# A 69-residue minibinder against phosphohistidine phosphatase

The starting design was a 69-residue minibinder that laid its first helix across a phosphohistidine phosphatase from a Planctomycetota bacterium.

Target sequence: MMIRWMLLRHAKSDWADSSLEDKERPLNPRGKKAAWSMGQKLAQNDLIPERILCSTALRTVQTLQGILQTLSQYSQRGVPEIVPEILFFDELYLANPETIVRVAQANHGGRSSLMCIGHNPGMELLASGLSAQEIEMKTAHLIVFEKQSEKPADWGNASEMYKGWKMTENLRGEGEGGQER

Starting binder: MKKLSLIEMLALFIDEIAERLAKKKGSKEIKISLKDLKGQSKEIKEFMKKIANLDPKTAKKEIKKFLKK

Predicted structure:
Amino acid sequence: MMIRWMLLRHAKSDWADSSLEDKERPLNPRGKKAAWSMGQKLAQNDLIPERILCSTALRTVQTLQGILQTLSQYSQRGVPEIVPEILFFDELYLANPETIVRVAQANHGGRSSLMCIGHNPGMELLASGLSAQEIEMKTAHLIVFEKQSEKPADWGNASEMYKGWKMTENLRGEGEGGQER
Amino acid sequence: MKKLSLIEMLALFIDEIAERLAKKKGSKEIKISLKDLKGQSKEIKEFMKKIANLDPKTAKKEIKKFLKK
Repeated sequence: MMIRWMLLRHAKSDWADSSLEDKERPLNPRGKKAAWSMGQKLAQNDLIPERILCSTALRTVQTLQGILQTLSQYSQRGVPEIVPEILFFDELYLANPETIVRVAQANHGGRSSLMCIGHNPGMELLASGLSAQEIEMKTAHLIVFEKQSEKPADWGNASEMYKGWKMTENLRGEGEGGQER
Repeated sequence: MKKLSLIEMLALFIDEIAERLAKKKGSKEIKISLKDLKGQSKEIKEFMKKIANLDPKTAKKEIKKFLKK
């Protein structure tokens, strides 16, 4: 039996308004396109997660927004509806790897596929630790990890969540450019 | 006649949450678990039935009212 842990860094942010608090910063137009593209990639690769844990920052919520808008268009074609459960966590805002692991361990809900939408450097540090290699996560970058489990949805304790993963997908939403934020 | 699917209704809920975040600068107003949108909560399930036959524009207005609670 397999469990899937998906790590998604939010899409490209808009830095034009210097008066905003960081948590209020939205996606720019290219970031919105990338979020839409990520939704298409999830549907096309059969990677729609059963549960999504999302940071409460506007840019992460807007990344999720683009994904769901795309998924909703696929459901209009008469296929079986796949609907992620969505949970929001302030703790995922600029979280370090240890915090991401604790939130995921406490909130996977017994699902076999889980996506976390968050921020660097925590996301790329976690992806690097899970893969035992240096991973750079740019905006709208999705890394998919899979692990065999003896029982359905056996995520284990927090220590076990660092071990046994294989990276199976490395996808990026289209809209990339020279801007790093 | 268009019938809104669960994923379409979820997308409308997230649209409204994103709009409120952009206007109100408060994360505390985002405590609704969208797990309930899959019909696990009696209140949410009954609300989803209420809006299932509405056009998307009217459904969005009803979602705005629901989220004010």

The binder's L6, I7, L10, A11, I14 and L21 formed a nonpolar stripe along that helix. It rested against a target helix bearing L58, V61, L64, L68 and L71, and against the target's neighboring V83, I86 and F88. Along one side, the binder's S5, E8 and D15 hydrogen-bonded to the target's S75, Q76 and Q65/Q69, respectively. Just past the helix, binder K25 lay against target E24.

All structures and binding effects here, however plausible, were computed and not measured. Each variant was made from the best design at that point, called the parent, and compared with it. Swaps always refer to binder residues.

## 1. L6E and F47I

With the starting design as the baseline, L6E and F47I raised predicted affinity for the target. Position 6, at the beginning of the first helix, lay against target V83 as either leucine or glutamate, whose methylene groups can cover some nonpolar surface. Position 47, in the second helix, had no lasting target contact before or after. The contacts therefore did not explain the gain. Both swaps were carried forward.

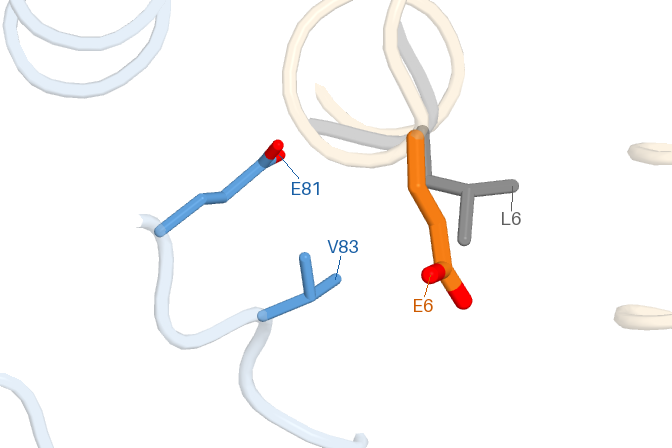
L6E beside target E81 and V83, with the old side chain in gray, the new one in orange and target residues in blue. Each close-up shows one of several predicted models, with close polar atoms joined by dashes; the discussion ignores those that don't recur across predictions.

## 2. A18M and K25Y

Following A18M and K25Y, the complex was predicted to be much less stable. In the parent, A18 on the first helix just grazed target L58, V61, Q62 and Q65, while loop residue K25 made no persistent contact. The variant could not be placed reliably on the target. Methionine may have been too long for the space between the helices, although the tyrosine could also have contributed. The parent was kept.

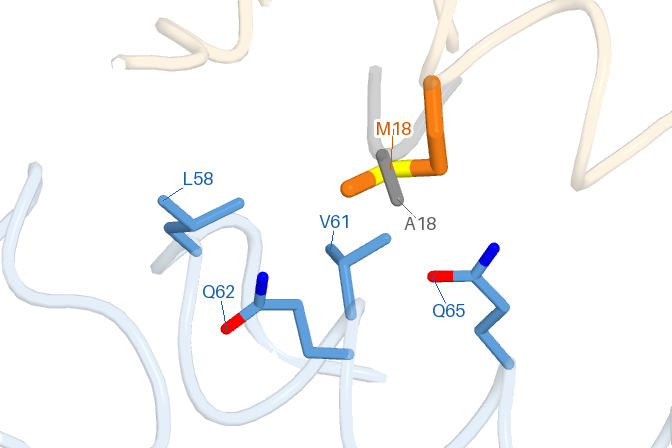
A18M with target L58, V61, Q62 and Q65.

## 3. I14Y and D15E

I14Y and D15E, applied to the parent, yielded what was expected to be a looser binder. In the middle of the first helix, I14 had nestled among target L64, Q65, L68 and F88. Tyrosine kept L68 and F88 and reached I86, but lost L64 and Q65. Glutamate at 15 merely leaned on target Q65, giving up the aspartate's hydrogen bonds to Q65 and Q69. Binder L10 also came away from target L68 and I86, suggesting that the larger side chains disturbed the seating of the helix. Neither swap was retained.

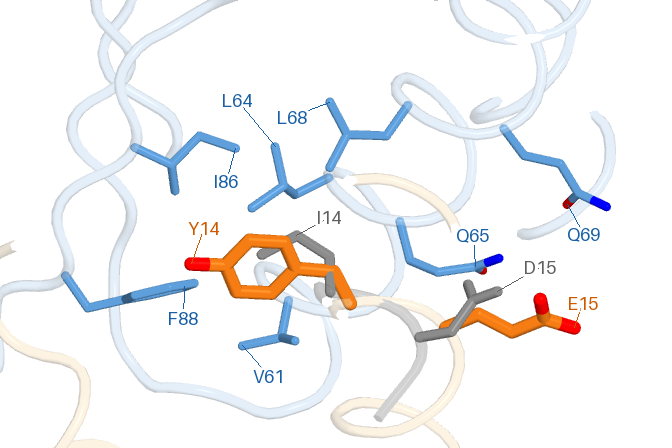
I14Y and D15E among target L64, Q65, L68, Q69, I86 and F88.

## 4. I7N and K25L

I7N and K25L, when placed in the parent, shifted predicted binding very unfavorably. I7 had filled a patch formed by target L71, S72, E81 and V83. Asparagine stayed near E81 and V83 and hydrogen-bonded to E81 and the I82 backbone, but left L71 and S72. The bond from binder S5 to target S75 also disappeared. Position 25 stayed clear of the target as either residue. The new polar bonds probably could not repay the lost nonpolar burial, and the parent stood.

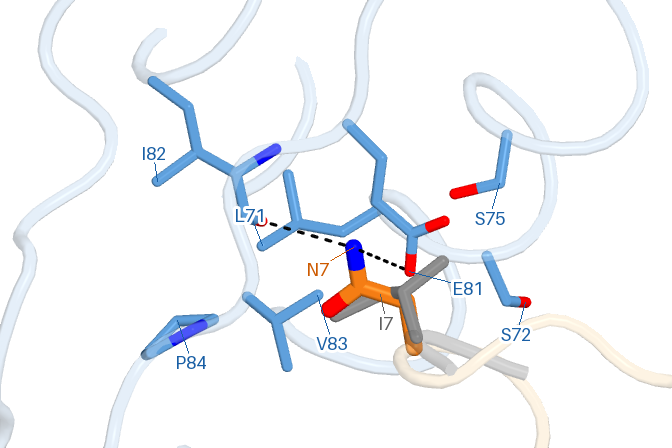
I7N near target L71, S72, S75, E81, I82 and V83.

## 5. I7Y and K38L

The next variant carried I7Y and K38L, and its predicted affinity was lowered relative to the parent. Tyrosine preserved the isoleucine's contacts with target L71, S72 and V83, lost E81, and spread to L68, I82 and P84, with a hydrogen bond to the I82 backbone. In the loop, K38 had only skimmed target L87, F89 and N107, whereas leucine settled against F88. The broader contact did not account for the decline, though fitting the ring or rearranging the loop may have carried a cost. Both swaps were dropped.

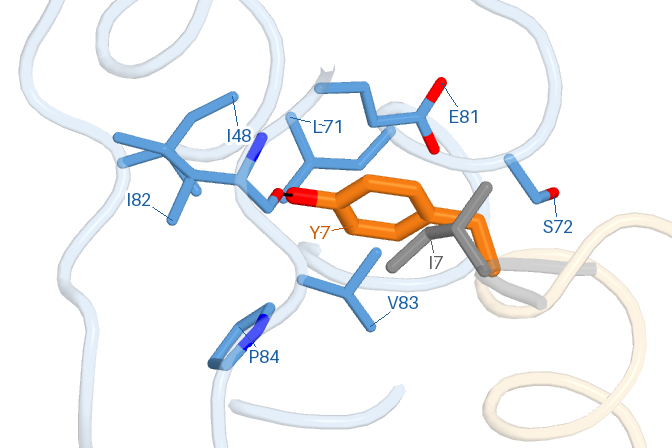
I7Y with target L71, S72, E81, I82, V83 and P84.

## 6. A18Q and K38P

A18Q and K38P left the binder's modelled hold on the target much looser than the parent's. The old side chains had made only glancing contacts, A18 with the target helix and K38 around target L87 and F89. No dependable binding arrangement emerged for the variant. As with methionine, a longer side chain at 18 may have crowded the opposing helix, but proline could equally have forced the loop into an unsuitable shape. The parent was unchanged.

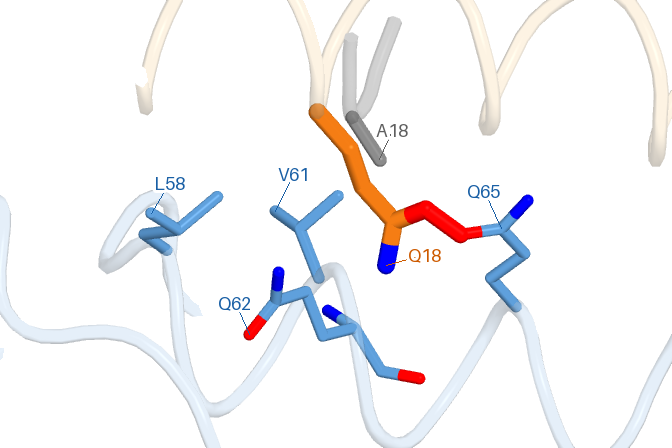
A18Q facing target L58, V61, Q62 and Q65.

## 7. L10W and L21F

Against the parent as baseline, L10W and L21F sharply lowered predicted affinity. L10 had fitted against target L68, P84 and I86, and tryptophan retained only I86. Toward the other end of the helix, L21 had covered target L58 and V61, whereas phenylalanine only brushed L58. Both rings were hydrophobic, so the likely problem was shape: rigid, flat groups could not follow the surface as the leucines had. The pair was discarded.

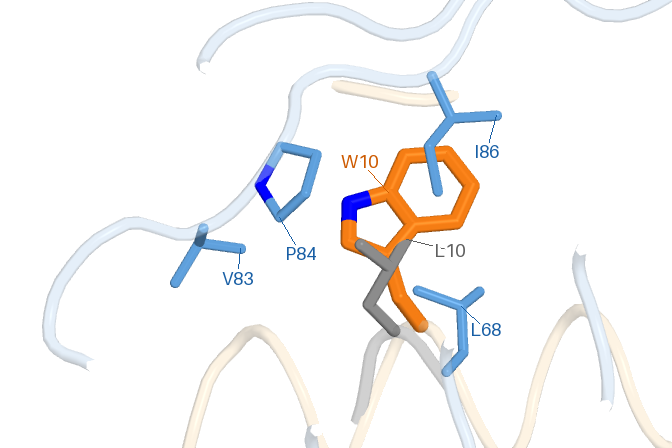
L10W beside target L68, V83, P84 and I86.

## 8. K38G and S41N

After K38G and S41N, the computed complex was more stable. Glycine traded the lysine's faint contacts with target L87, F89 and N107 for an equally faint one with E85, and loop position 41 remained off the target. The gains appeared elsewhere. Binder L37 formed a backbone-to-backbone hydrogen bond with I86 in the target's strand, and binder I14 also reached I86. Glycine allows backbone angles that other residues disfavor, which may have let the loop lie along the strand, but its effect was not separated from that of S41N. This variant became the parent.

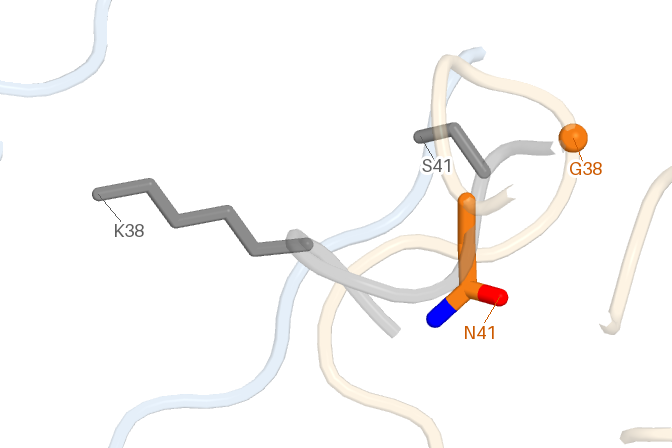
K38G and S41N, with the old binder laid onto the new pose and no target residue close enough to be drawn.

## 9. L34V and D36I

L34V and D36I yielded a binder predicted to be roughly equivalent to the parent. Loop position 34 touched target F88 only lightly, as leucine or valine. Isoleucine at 36 kept the aspartate's marginal contact with target I86 and L87 and extended it to E85. Binder I32 moved against target F88, without evident benefit. Both swapped side chains seemed too peripheral to bury much surface, and the parent was retained.

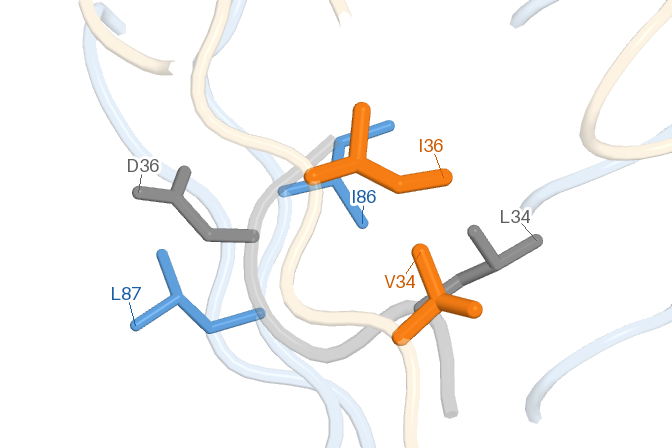
D36I and L34V, shown with target I86 and L87.

## 10. I17T and Q40F

Introduced into the parent, I17T and Q40F moved predicted binding strongly in the unfavorable direction. I17 on the first helix had bordered target V61 and F88, and loop residue Q40 had just reached target R51 and R111. The variant's position on the target was too uncertain to interpret. Threonine is more polar than isoleucine and a poor helix former, so it may have weakened the binder's fold or the interface edge, though Q40F could not be excluded. Neither was carried forward.

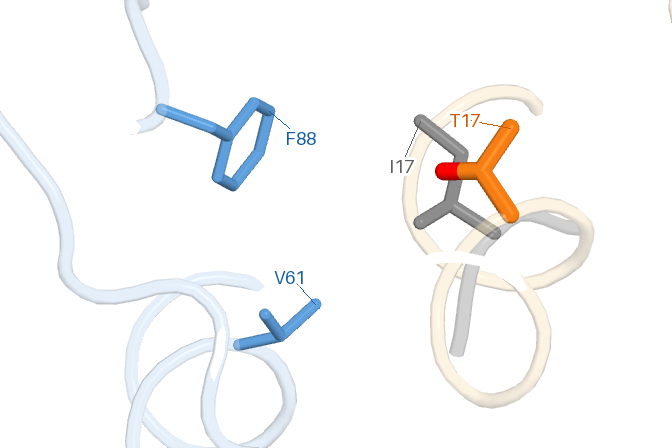
I17T near target V61 and F88.

## 11. I14R and K31H

With I14R and K31H, expected affinity fell far below the parent's. I14 had been enclosed by target L64, Q65, L68, I86 and F88, while loop residue K31 made only passing contact with target D90. The variant had no trustworthy docked structure. Arginine was the likelier cause, since it would put a long, charged group in a mostly nonpolar pocket with no acidic partner. The parent stayed in place.

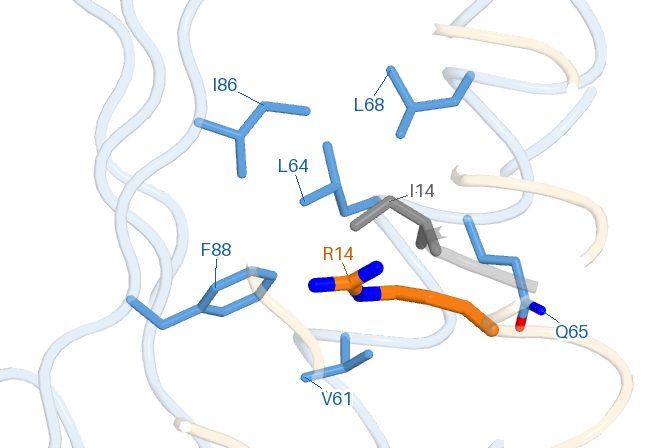
I14R among target V61, L64, Q65, L68, I86 and F88.

## 12. K24Q and D36Q

K24Q and D36Q left the predicted grip on the target about as it was. Binder position 24, just beyond the first helix, grazed target E24 as either lysine or glutamine. Glutamine at 36 lost the aspartate's slight contact with target I86 and L87. Neither original charge had formed a steady salt bridge to the target, which may explain why removing them mattered little. The swaps were not kept.

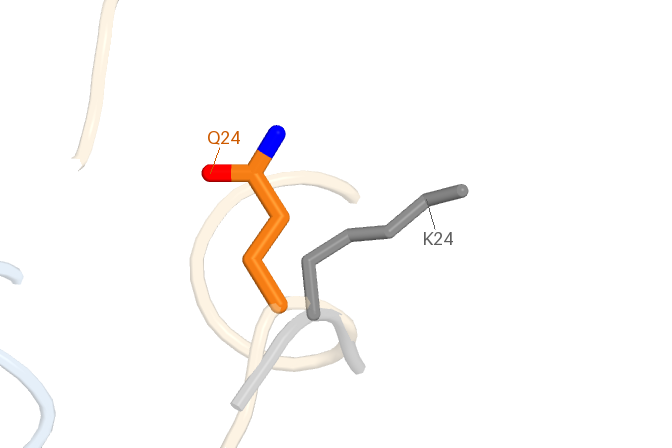
K24Q, with no target residue close enough to be drawn.

## 13. I14F and Q40K

Measured against the parent in the same computed terms, I14F and Q40K lowered affinity. Phenylalanine kept the isoleucine's contacts with target L64, L68, I86 and F88 but lost Q65, which binder A18 now met. Lysine at 40 gave up the glutamine's weak contact with target R51 and R111, and the backbone bond between binder L37 and target I86 was lost. Together with the tyrosine and arginine variants, this suggested that the pocket suited a compact aliphatic residue, although each had included a second swap. The parent was kept.

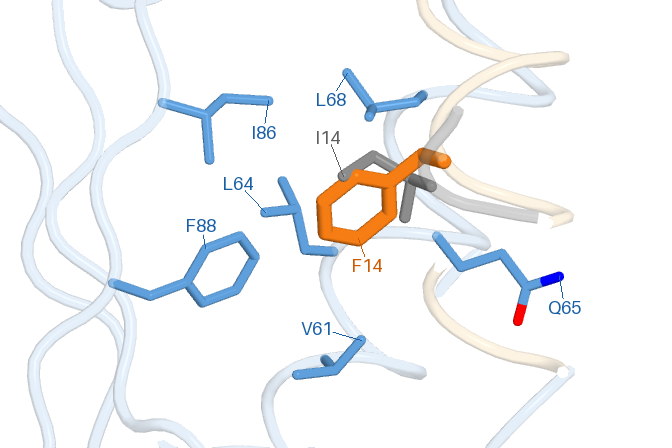
I14F with target V61, L64, Q65, L68, I86 and F88.

## 14. E19D and I32G

Following E19D and I32G, the complex gained predicted stability. Neither helix position 19 nor loop position 32 held a steady target contact before or after. Instead, salt bridges appeared between binder K28 and target E24, and between binder K35 and target D90. A more flexible loop may have let these lysines reach their acidic partners, though E19D could have played a part. Both swaps passed into the new parent.

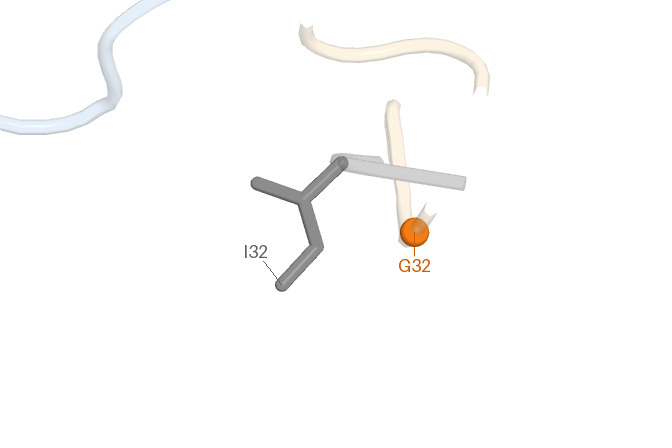
I32G, with the old binder laid onto the new pose and no target residue near enough to be drawn.

## 15. S5T and E6L

S5T and E6L gave a binder that was modelled as about equal to the parent. Threonine retained a hydroxyl and with it the serine's hydrogen bond to target S75. Leucine rested on target V83 as glutamate had, while binder L37 lost its contact with target F88. Restoring the original leucine at so little cost suggested that glutamate at 6 was not essential. The parent remained.

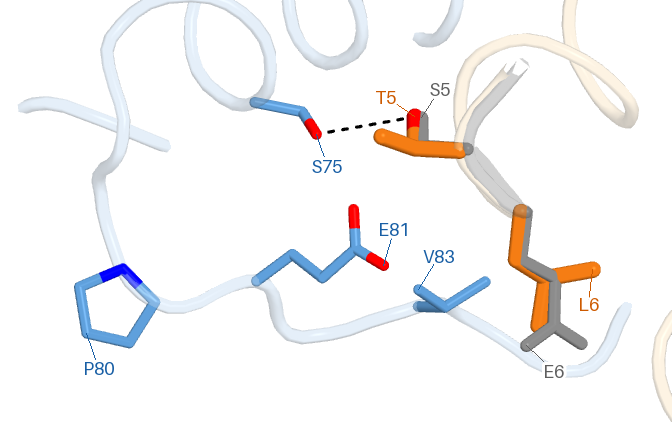
S5T and E6L near target S75, P80, E81 and V83.

## 16. S5L and A11N

Placed in the parent, S5L and A11N left predicted binding roughly where it was. Leucine at 5 could not hydrogen-bond to target S75. Asparagine at 11 exchanged the alanine's contact with target L68 for contact with Q69 and a hydrogen bond to its backbone. The binder shifted, bringing its L4 against target S75 and Q76 and its A18 against Q65. It lost the links from its E8 to target Q76, K28 to E24, and I30 to T56. Gains and losses apparently balanced, and the swaps were not adopted.

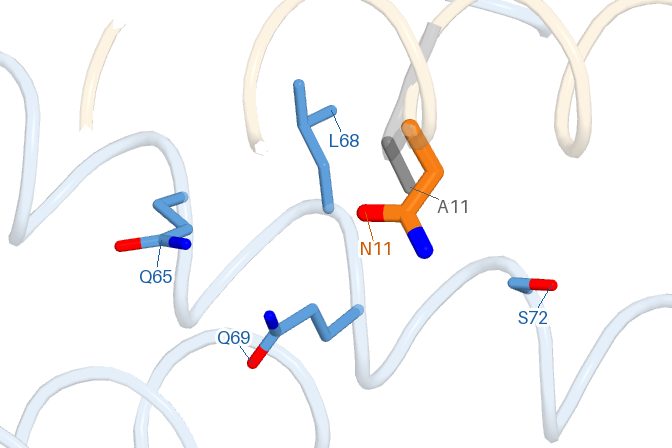
A11N with target Q65, L68, Q69 and S72.

## The final design

The best design was variant 14, carrying L6E, E19D, I32G, K38G, S41N and F47I. It was predicted to bind far better than the start, and its interface was modelled with confidence.

Final binder: MKKLSEIEMLALFIDEIADRLAKKKGSKEIKGSLKDLGGQNKEIKEIMKKIANLDPKTAKKEIKKFLKK

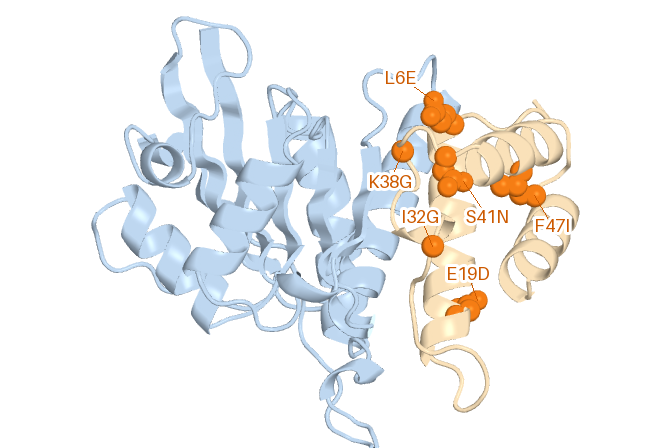
The whole final complex, with the target in pale blue, the binder in pale orange and side chains that differ from the start as orange spheres.

## What this target wants from a binder

The predictions favored a helix with a compact aliphatic face: binder I7 on target L71, S72 and V83, L10 on I86, I14 among L64, L68 and F88, and L21 on V61. Alanine suited binder positions 18 and 22, close to the target helix. Alongside this face, binder D15 bonded to target Q65 and Q69, while S5 and E8 bonded to S75 and Q76. Those last bonds seemed replaceable, and binder positions 6, 24, 34 and 36 tolerated the alternatives tried.

The models also favored a binder loop, with glycines at 32 and 38, that could follow the target's strand. The backbones of binder K35 and L37 paired with target F88 and I86, and binder I30 covered T56 and F88. Lysines at binder positions 28 and 35 met the acidic E24 and D90 of the target.

The predictions argued against aromatic rings at binder positions 7, 10, 14 and 21, polar or charged residues at 7, 14 and 17, and long side chains at 18. Because every variant combined swaps, these preferences remained inferences rather than isolated effects.